The target is a galectin from Strongyloidea.

Target sequence: MKLSRLSLRFNINLLKKNGDIALHLNPRFNEKGKGFICGKGKPGCVIRNSLVNGEWGNEEREGKNPFEKGVGFDLEIKNEEYAFQIFVNGERFASYAHRIDPREVGGLQIQGDIELTGIQLVGN

Starting binder sequence: QQVIKLRFRIPKDPKESPKLDPVIFLTGGNLEIIFSNINDDDSPFSREEVIRFKRKMEKILKEIREQQ

Computed backbone of the complex, before any changes:
């Protein structure tokens, strides 16, 4: 039996209706025997990217991974004029400059072994 | 400026939380749920499991509407 908790992976995507991804948030963890997905000396990283007209852009991987395997979390994304500001468990994690007009973002996609238990939308 | 606040938990048993990739859209001020990985031939989930997951997501959506 394969233990699913050892392979817990998830993505959180902010979408346009055409399927483009304004923000793809993908926590990664180095796995035993799999080499260094996030670089030597790093237990994990959080990949950020966008899918624009069906094509992935450049990955952003900087910053300490604030996510822990198997642990629930709070995620806050502030949609500011020039960037998304990303907070995890109340602490700033990263800024992600817009690659897609932020006014066209209307969808939220959750992929993987996590469960959404709360959502709040705040804005004018 | 818009702020999206999300809370997540990690299910201890994957079968209690089927691997469905829900997509939530705001359309005309309403939330719609789409399960992007449900298909006829390759789904590992029974119709009963899909119904249970949809009920969980409807509860979340109801809570969201009550916060709006």
């Amino acid at each position: 039996m394969k233990l699913s908790r050892l392979s817990l992976r998830f993505n959180i995507n902010l979408l346009k209706k055409n399927g483009d991804i304004a923000l793809h948030l993908n926590p990664r963890f180095n796995e035993k025997g799999k080499g260094f997905i996030c670089g030597k000396g790093k237990p994990g990283c959080v990949i950020r990217n966008s899918l624009v007209n069906g094509e992935w852009g450049n990955e952003e991987r900087e910053g300490k991974n604030p996510f822990e395997k198997g642990v629930g979390f709070d995620l806050e994304i502030k949609n500011e004029e020039y960037a998304f500001q990303i907070f995890v468990n109340g602490e700033r994690f990263a800024s992600y400059a817009h690659r897609i007009d932020p006014r066209e973002v209307g969808g939220l996609q959750i992929q993987g072994d996590i469960e959404l238990t709360g959502i709040q939308l705040v804005g004018n | 400026q818009q702020v999206i606040k999300l809370r997540f938990r990690i299910p201890k048993d994957p079968k209690e939380s089927p691997k469905l990739d829900p997509v939530i859209f705001l359309t005309g001020g309403n939330l719609e749920i789409i399960f992007s990985n449900i298909n006829d031939d390759d789904s590992p989930f029974s119709r009963e499991e899909v119904i249970r997951f949809k009920r969980k997501m409807e509860k979340i959506l109801k809570e969201i509407r009550e916060q709006q």

Every structure and outcome here was computed from a model of the interface, so binding was predicted and never measured.

## Design 1

The starting binder, our first reference, received four mutations: F to W at position 8, R to E at 9, P to K at 11 and I to L at 24. The result was a predicted loss. Neither sequence could be placed reliably on the target, so contacts offered no explanation.

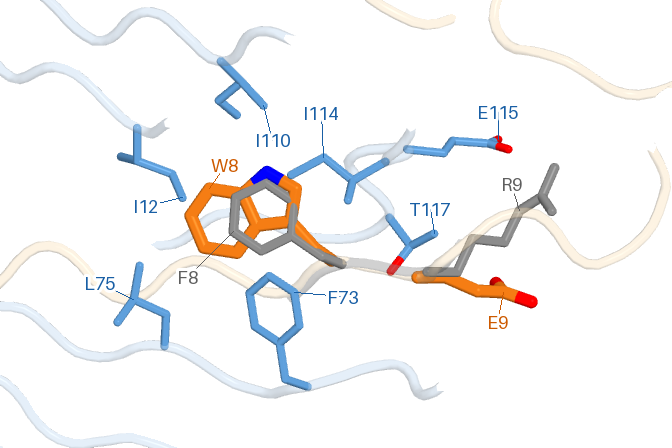
F to W at 8 and R to E at 9 near target F73 and E115, with old side chains gray, new ones orange and target residues blue. Dashes in these pictures mark polar contacts in a single prediction; the text counts only contacts that most of the models share.

## Design 2

Q to M at position 2 and K to R at 5 left the modelled interaction essentially unchanged. A defined arrangement did appear: the binder's first strand made backbone hydrogen bonds with target N79 and Q120, and its R5 formed a salt bridge with target E76. The start remained the reference.

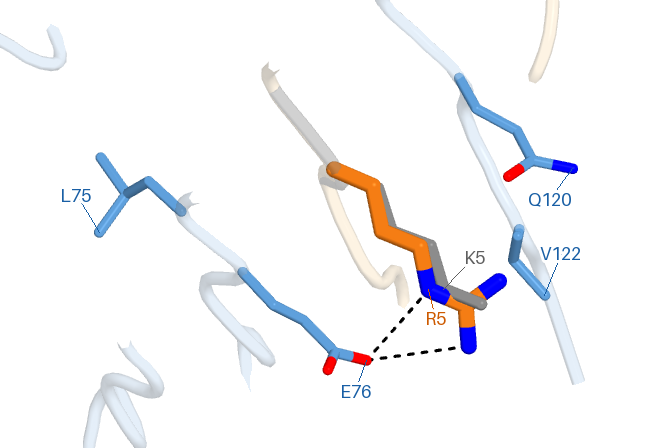
K to R at 5, beside target E76 and Q120.

## Design 3

With R to E at position 7, L to R at 20 and E to M at 63, the modelled interaction got weaker. Each mutation altered a charge, but the binder's placement was too uncertain to say which mattered.

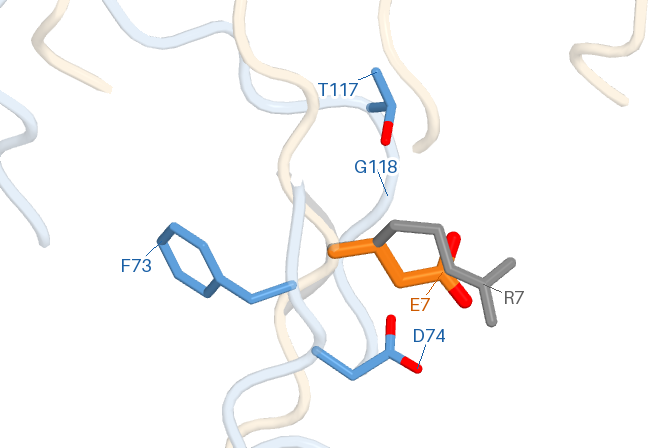
R to E at 7, near target D74 and T117.

## Design 4

Next came Q to L at position 2, R to I at 7 and V to S at 23, and the predicted effect was negative. All three lay in the binder's strands. As in design 3, its R7 was gone and no dependable complex emerged.

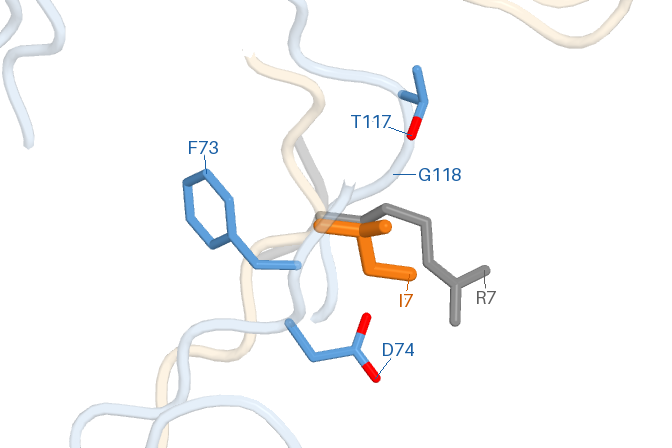
R to I at 7, with target F73 and D74.

## Design 5

R to V at position 9 and V to T at 23 made little predicted difference. Both new residues are beta-branched and generally suit strands, but the binder still had no settled position.

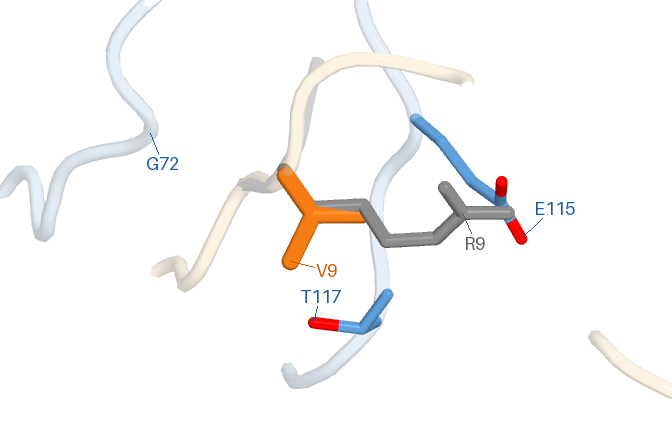
R to V at 9, near target G72 and E115.

## Design 6

Q to W at position 2, L to F at 6 and P to R at 22 had a neutral predicted effect, although the binder did find a defined position. Its F6 nestled among target L75, I77, L108, L116 and I119, while its R22 made a backbone hydrogen bond with target I110. Plausible contacts were not enough to displace the reference.

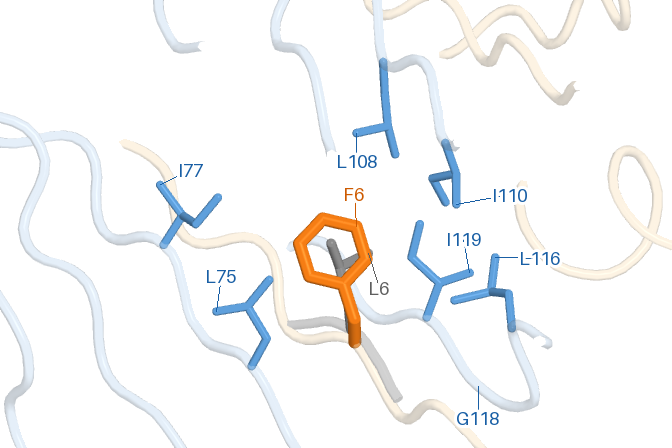
L to F at 6, among target L75, L108, L116 and I119.

## Design 7

Combining L to A at position 6, R to Y at 7 and V to D at 23 brought a predicted loss. There was no reliable interface to inspect, though alanine would presumably fill little of the hydrophobic site seen in design 6.

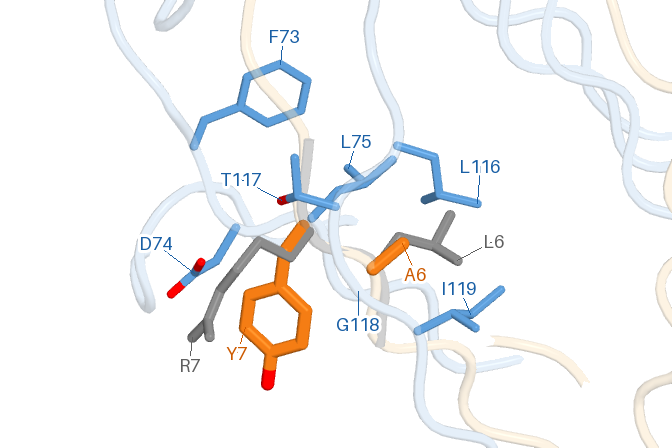
L to A at 6 and R to Y at 7, near target D74 and L75.

## Design 8

The mutations were L to N at position 6, P to V at 22 and I to L at 60, and the modelled interaction weakened. Placement stayed uncertain. Polar asparagine may have suited the hydrophobic site poorly, and removing the binder's P22 did not guarantee a gain.

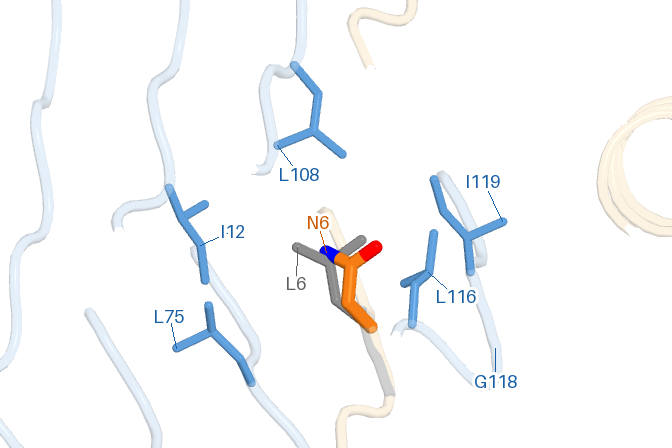
L to N at 6, near target I12, L75 and L108.

## Design 9

F to A at position 8 and P to L at 22 produced a large predicted gain, and this design became the reference. The previously unplaced binder now had a well-defined interface. Its A8 made a backbone hydrogen bond with target F73 and sat against F73, I114 and L116. In the second strand, binder L22 made a backbone hydrogen bond with target I110.

Alanine may have fitted a cramped site better, while leucine supplied the backbone NH that proline lacks. Replacing that proline had brought no gain in designs 6 and 8, but other mutations accompanied it there, so the credit could not be divided.

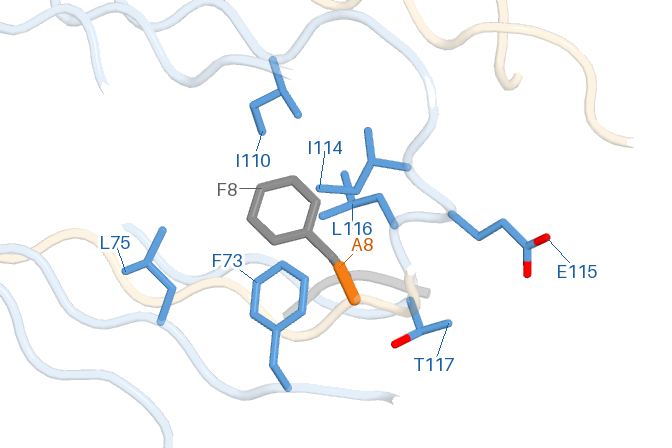
F to A at 8, beside target F73, I114 and L116.

## Design 10

Q to D at position 1, I to L at 4 and D to K at 21 left predicted binding about level. Binder L4 kept the backbone bond to target I77 and the contacts with L108 and L121. Binder D1 lost a bond to target N124 and approached the like-charged E80, while binder K21 gave up a hydrogen bond to target Q109. New loop contacts with target D113 and I114 may have compensated. Design 9 stayed.

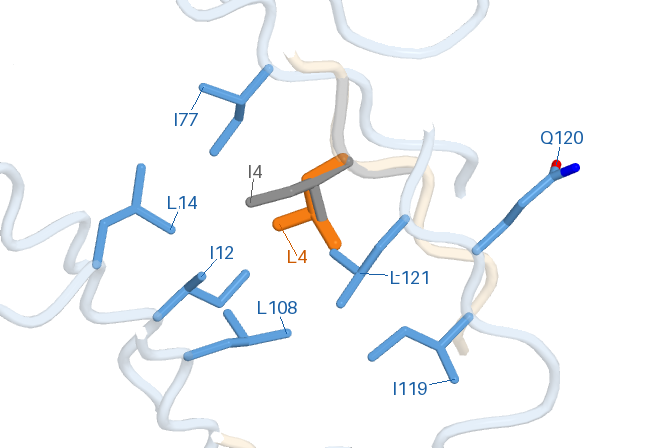
I to L at 4, among target I77, L108 and L121.

## Design 11

R to Y at position 7, A to W at 8, R to W at 9 and K to M at 15 caused a large predicted loss. The defined interface disappeared. In the reference, binder R7 and R9 had formed salt bridges with target D74 and E115, respectively, while binder K15 only grazed the target. Losing those charges and crowding the alanine's site were both plausible causes.

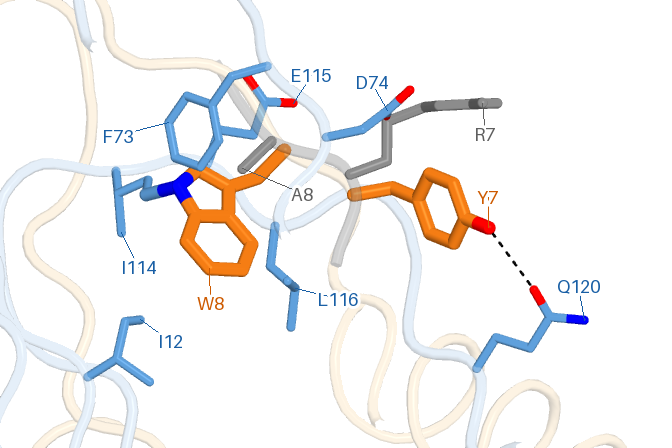
R to Y at 7 and A to W at 8, near target F73, D74 and I114.

## Design 12

With Q to D at position 1 and K to E at 5, the modelled interaction held steady. Binder D1 lost the bond to target N124 and only brushed the surface. Binder E5 put a negative charge near target E76 but retained the backbone bond to Q120, suggesting that strand pairing could tolerate an unfavorable charge here. The reference was unchanged.

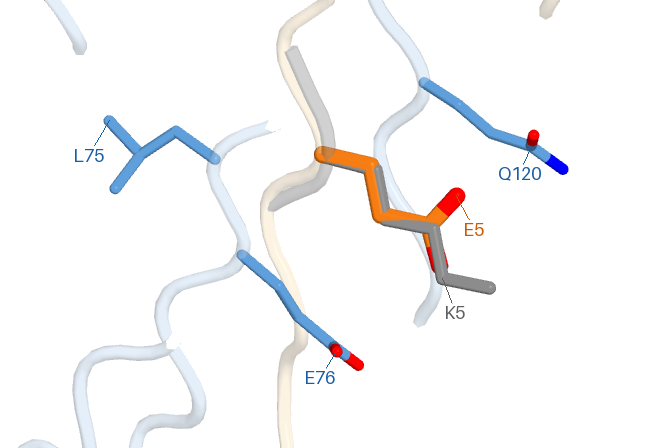
K to E at 5, beside target E76 and Q120.

## Design 13

After K to R at position 5, K to R at 19 and N to P at 39, the modelled interaction got stronger, giving a new reference. Where lysine had rested against target E76 and Q120, binder R5 added a salt bridge to the former and a further hydrogen bond to the latter. Binder R19 kept the salt bridge with target D113 and reached the backbone of target S7, despite approaching the target's own R5. Binder position 39 had no lasting target contact before or after.

Arginine's broad hydrogen-bonding group may have helped at either site, though the same mutation at 5 had accompanied no gain in design 2.

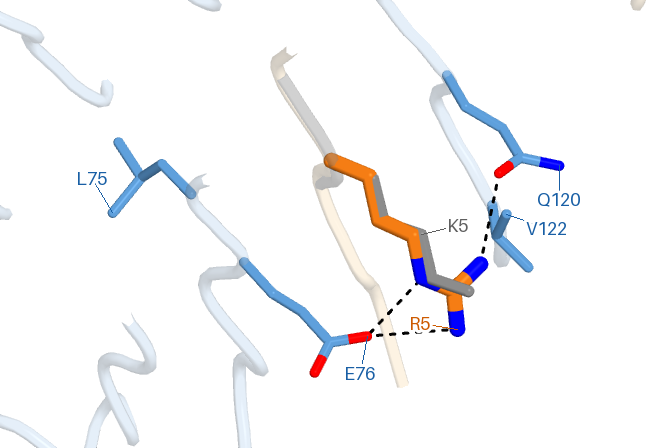
K to R at 5, with target E76, Q120 and V122.

## Design 14

For R to K at position 7, P to Y at 11, S to V at 17 and I to V at 24, the predicted effect was negative. Binder K7 preserved the salt bridge with target D74, binder V24 kept its backbone bond to target L108, and binder Y11 added one to target D113. However, binder V17 no longer touched target E115, and binder I10 lost its backbone bond to target V71. The end of the first strand may have been disturbed.

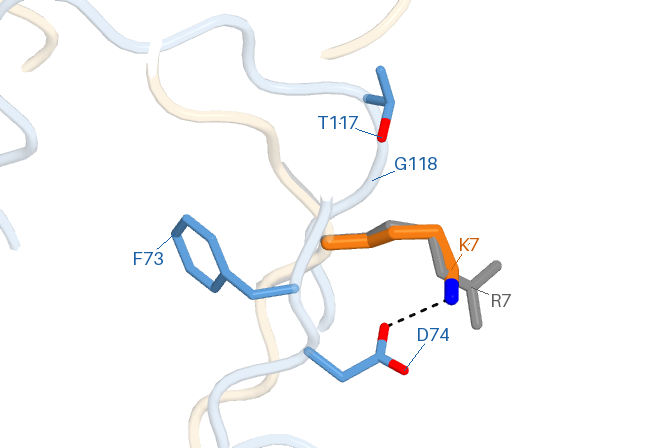
R to K at 7, beside target D74, T117 and G118.

## Design 15

R to F at position 5, R to P at 9, E to N at 16 and F to V at 25 weakened the modelled interaction sharply. The binder could no longer be placed reliably. The replaced arginines had formed salt bridges with target E76 and E115, and proline probably disrupted backbone pairing with E115 too. Removing binder E16 from near that same acidic residue did not rescue the design.

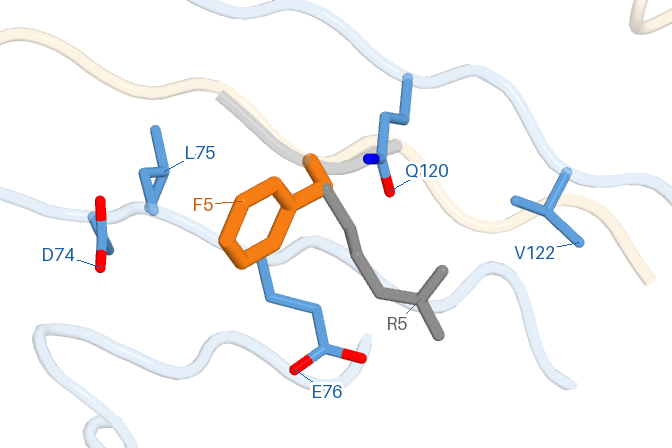
R to F at 5, near target E76 and Q120.

## Design 16

Q to D at position 1, I to T at 4, D to S at 13 and I to V at 64 gave a predicted gain and were carried forward. Binder D1 traded a hydrogen bond with target N79 for one with N124. Binder T4 lost contact with target L14 but kept L108, L121 and the backbone bond to I77. Binder S13 still skimmed target L8, and binder V64 still met target I119. These modest shifts did not clearly explain the gain.

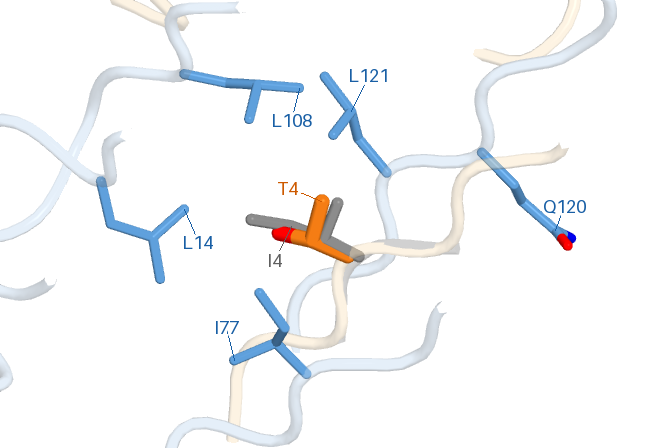
I to T at 4, among target L14, I77, L108 and L121.

## Design 17

With P to M at position 11, P to F at 14, V to I at 23 and Q to Y at 67, the predicted effect was strongly negative. No trustworthy interface remained. Both binder prolines had lain against target L8, binder V23 had touched target Q109, and binder Q67 had been peripheral. The prolines may have held the loop in shape, but their role was not isolated.

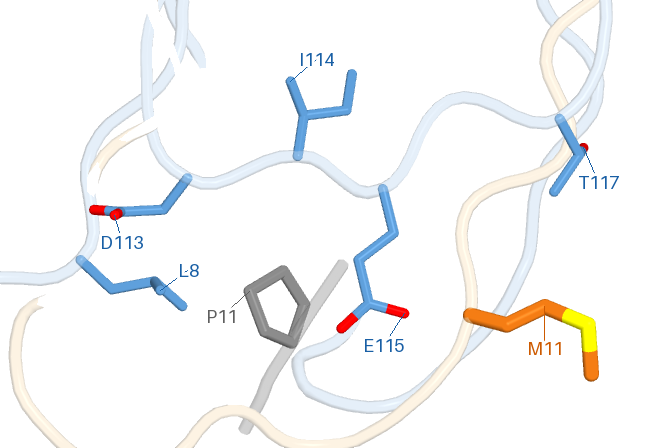
P to M at 11, with the variant laid onto the earlier design's pose near target L8, D113 and E115.

## Design 18

F to T at position 25, L to V at 26 and M to V at 57 strengthened the modelled interaction, and this became the reference. Binder F25 had spread across target L15, K16, K17, G106 and G107, whereas threonine touched only G107. Binder V26 retained the backbone bond to target G106, and helix position 57 lost contact with target L116. Elsewhere, binder D40 gained a salt bridge with target R5. That bridge, or the strand preference of threonine and valine, may have outweighed the lost packing.

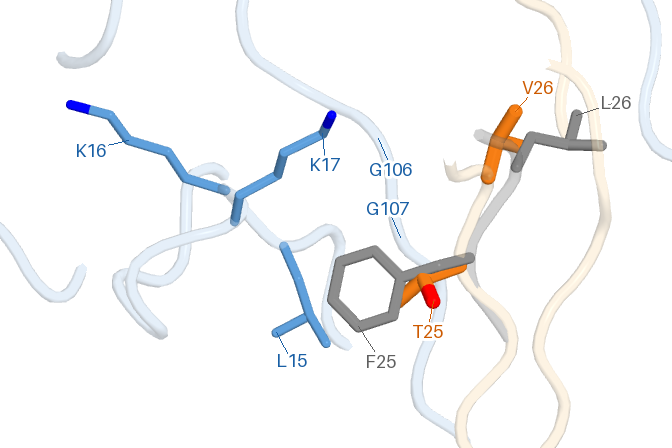
F to T at 25 and L to V at 26, near target K17, G106 and G107.

## Design 19

R to Y at position 5, L to T at 20 and D to W at 42 led to a large predicted loss. The binder's placement became uncertain again. Its R5 had engaged target E76 and Q120, and its L20 had covered target I110, I114 and L116, while its D42 had no persistent contact. Losing both a salt bridge and hydrophobic packing could account for the result.

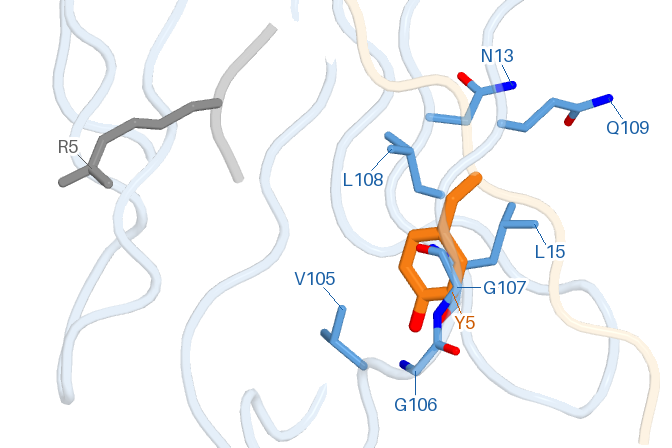
R to Y at 5, with the variant laid onto the earlier design's pose and target V105, G106, G107 and L108 drawn.

## What the predictions favor

Design 18 was the best overall, with a large predicted gain over the start and a confidently modelled interface.

Final binder sequence: DQVTRLRARIPKSPKESPRLDLVITVTGGNLEIIFSNIPDDDSPFSREEVIRFKRKVEKILKEVREQQ

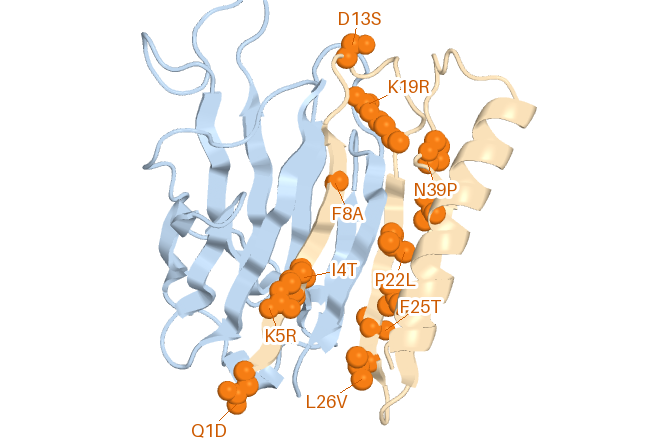
The whole final complex, with the target pale blue, the binder pale orange and side chains that differ from the start as orange spheres.

The predictions favored two binder strands pairing with the target's backbone. Binder positions 2 to 10 ran between target stretches 70–79 and 115–122, while binder positions 20 to 26 followed target 106–112.

On the nonpolar side, the favored binder had L6 against target I12, L75 and I110, a small A8 against F73 and I114, I10 against F10, F29 and F67, and L20 against I110, I114 and L116. Its helix added I60 and V64 over target I119. Compact, beta-branched residues suited binder positions 4, 25 and 26.

On the charged side, binder arginines at 5, 7, 9 and 19 met target E76, D74, E115 and D113, respectively, although position 5 also tolerated glutamate.

Because mutations always came in groups, the warnings are tentative. The predictions argued against tryptophan at binder position 8, proline at the backbone-pairing positions 9 and 22, small or polar residues at 6 and 20, aromatics in place of the interface arginines, and bulky replacements for the loop prolines at 11 and 14.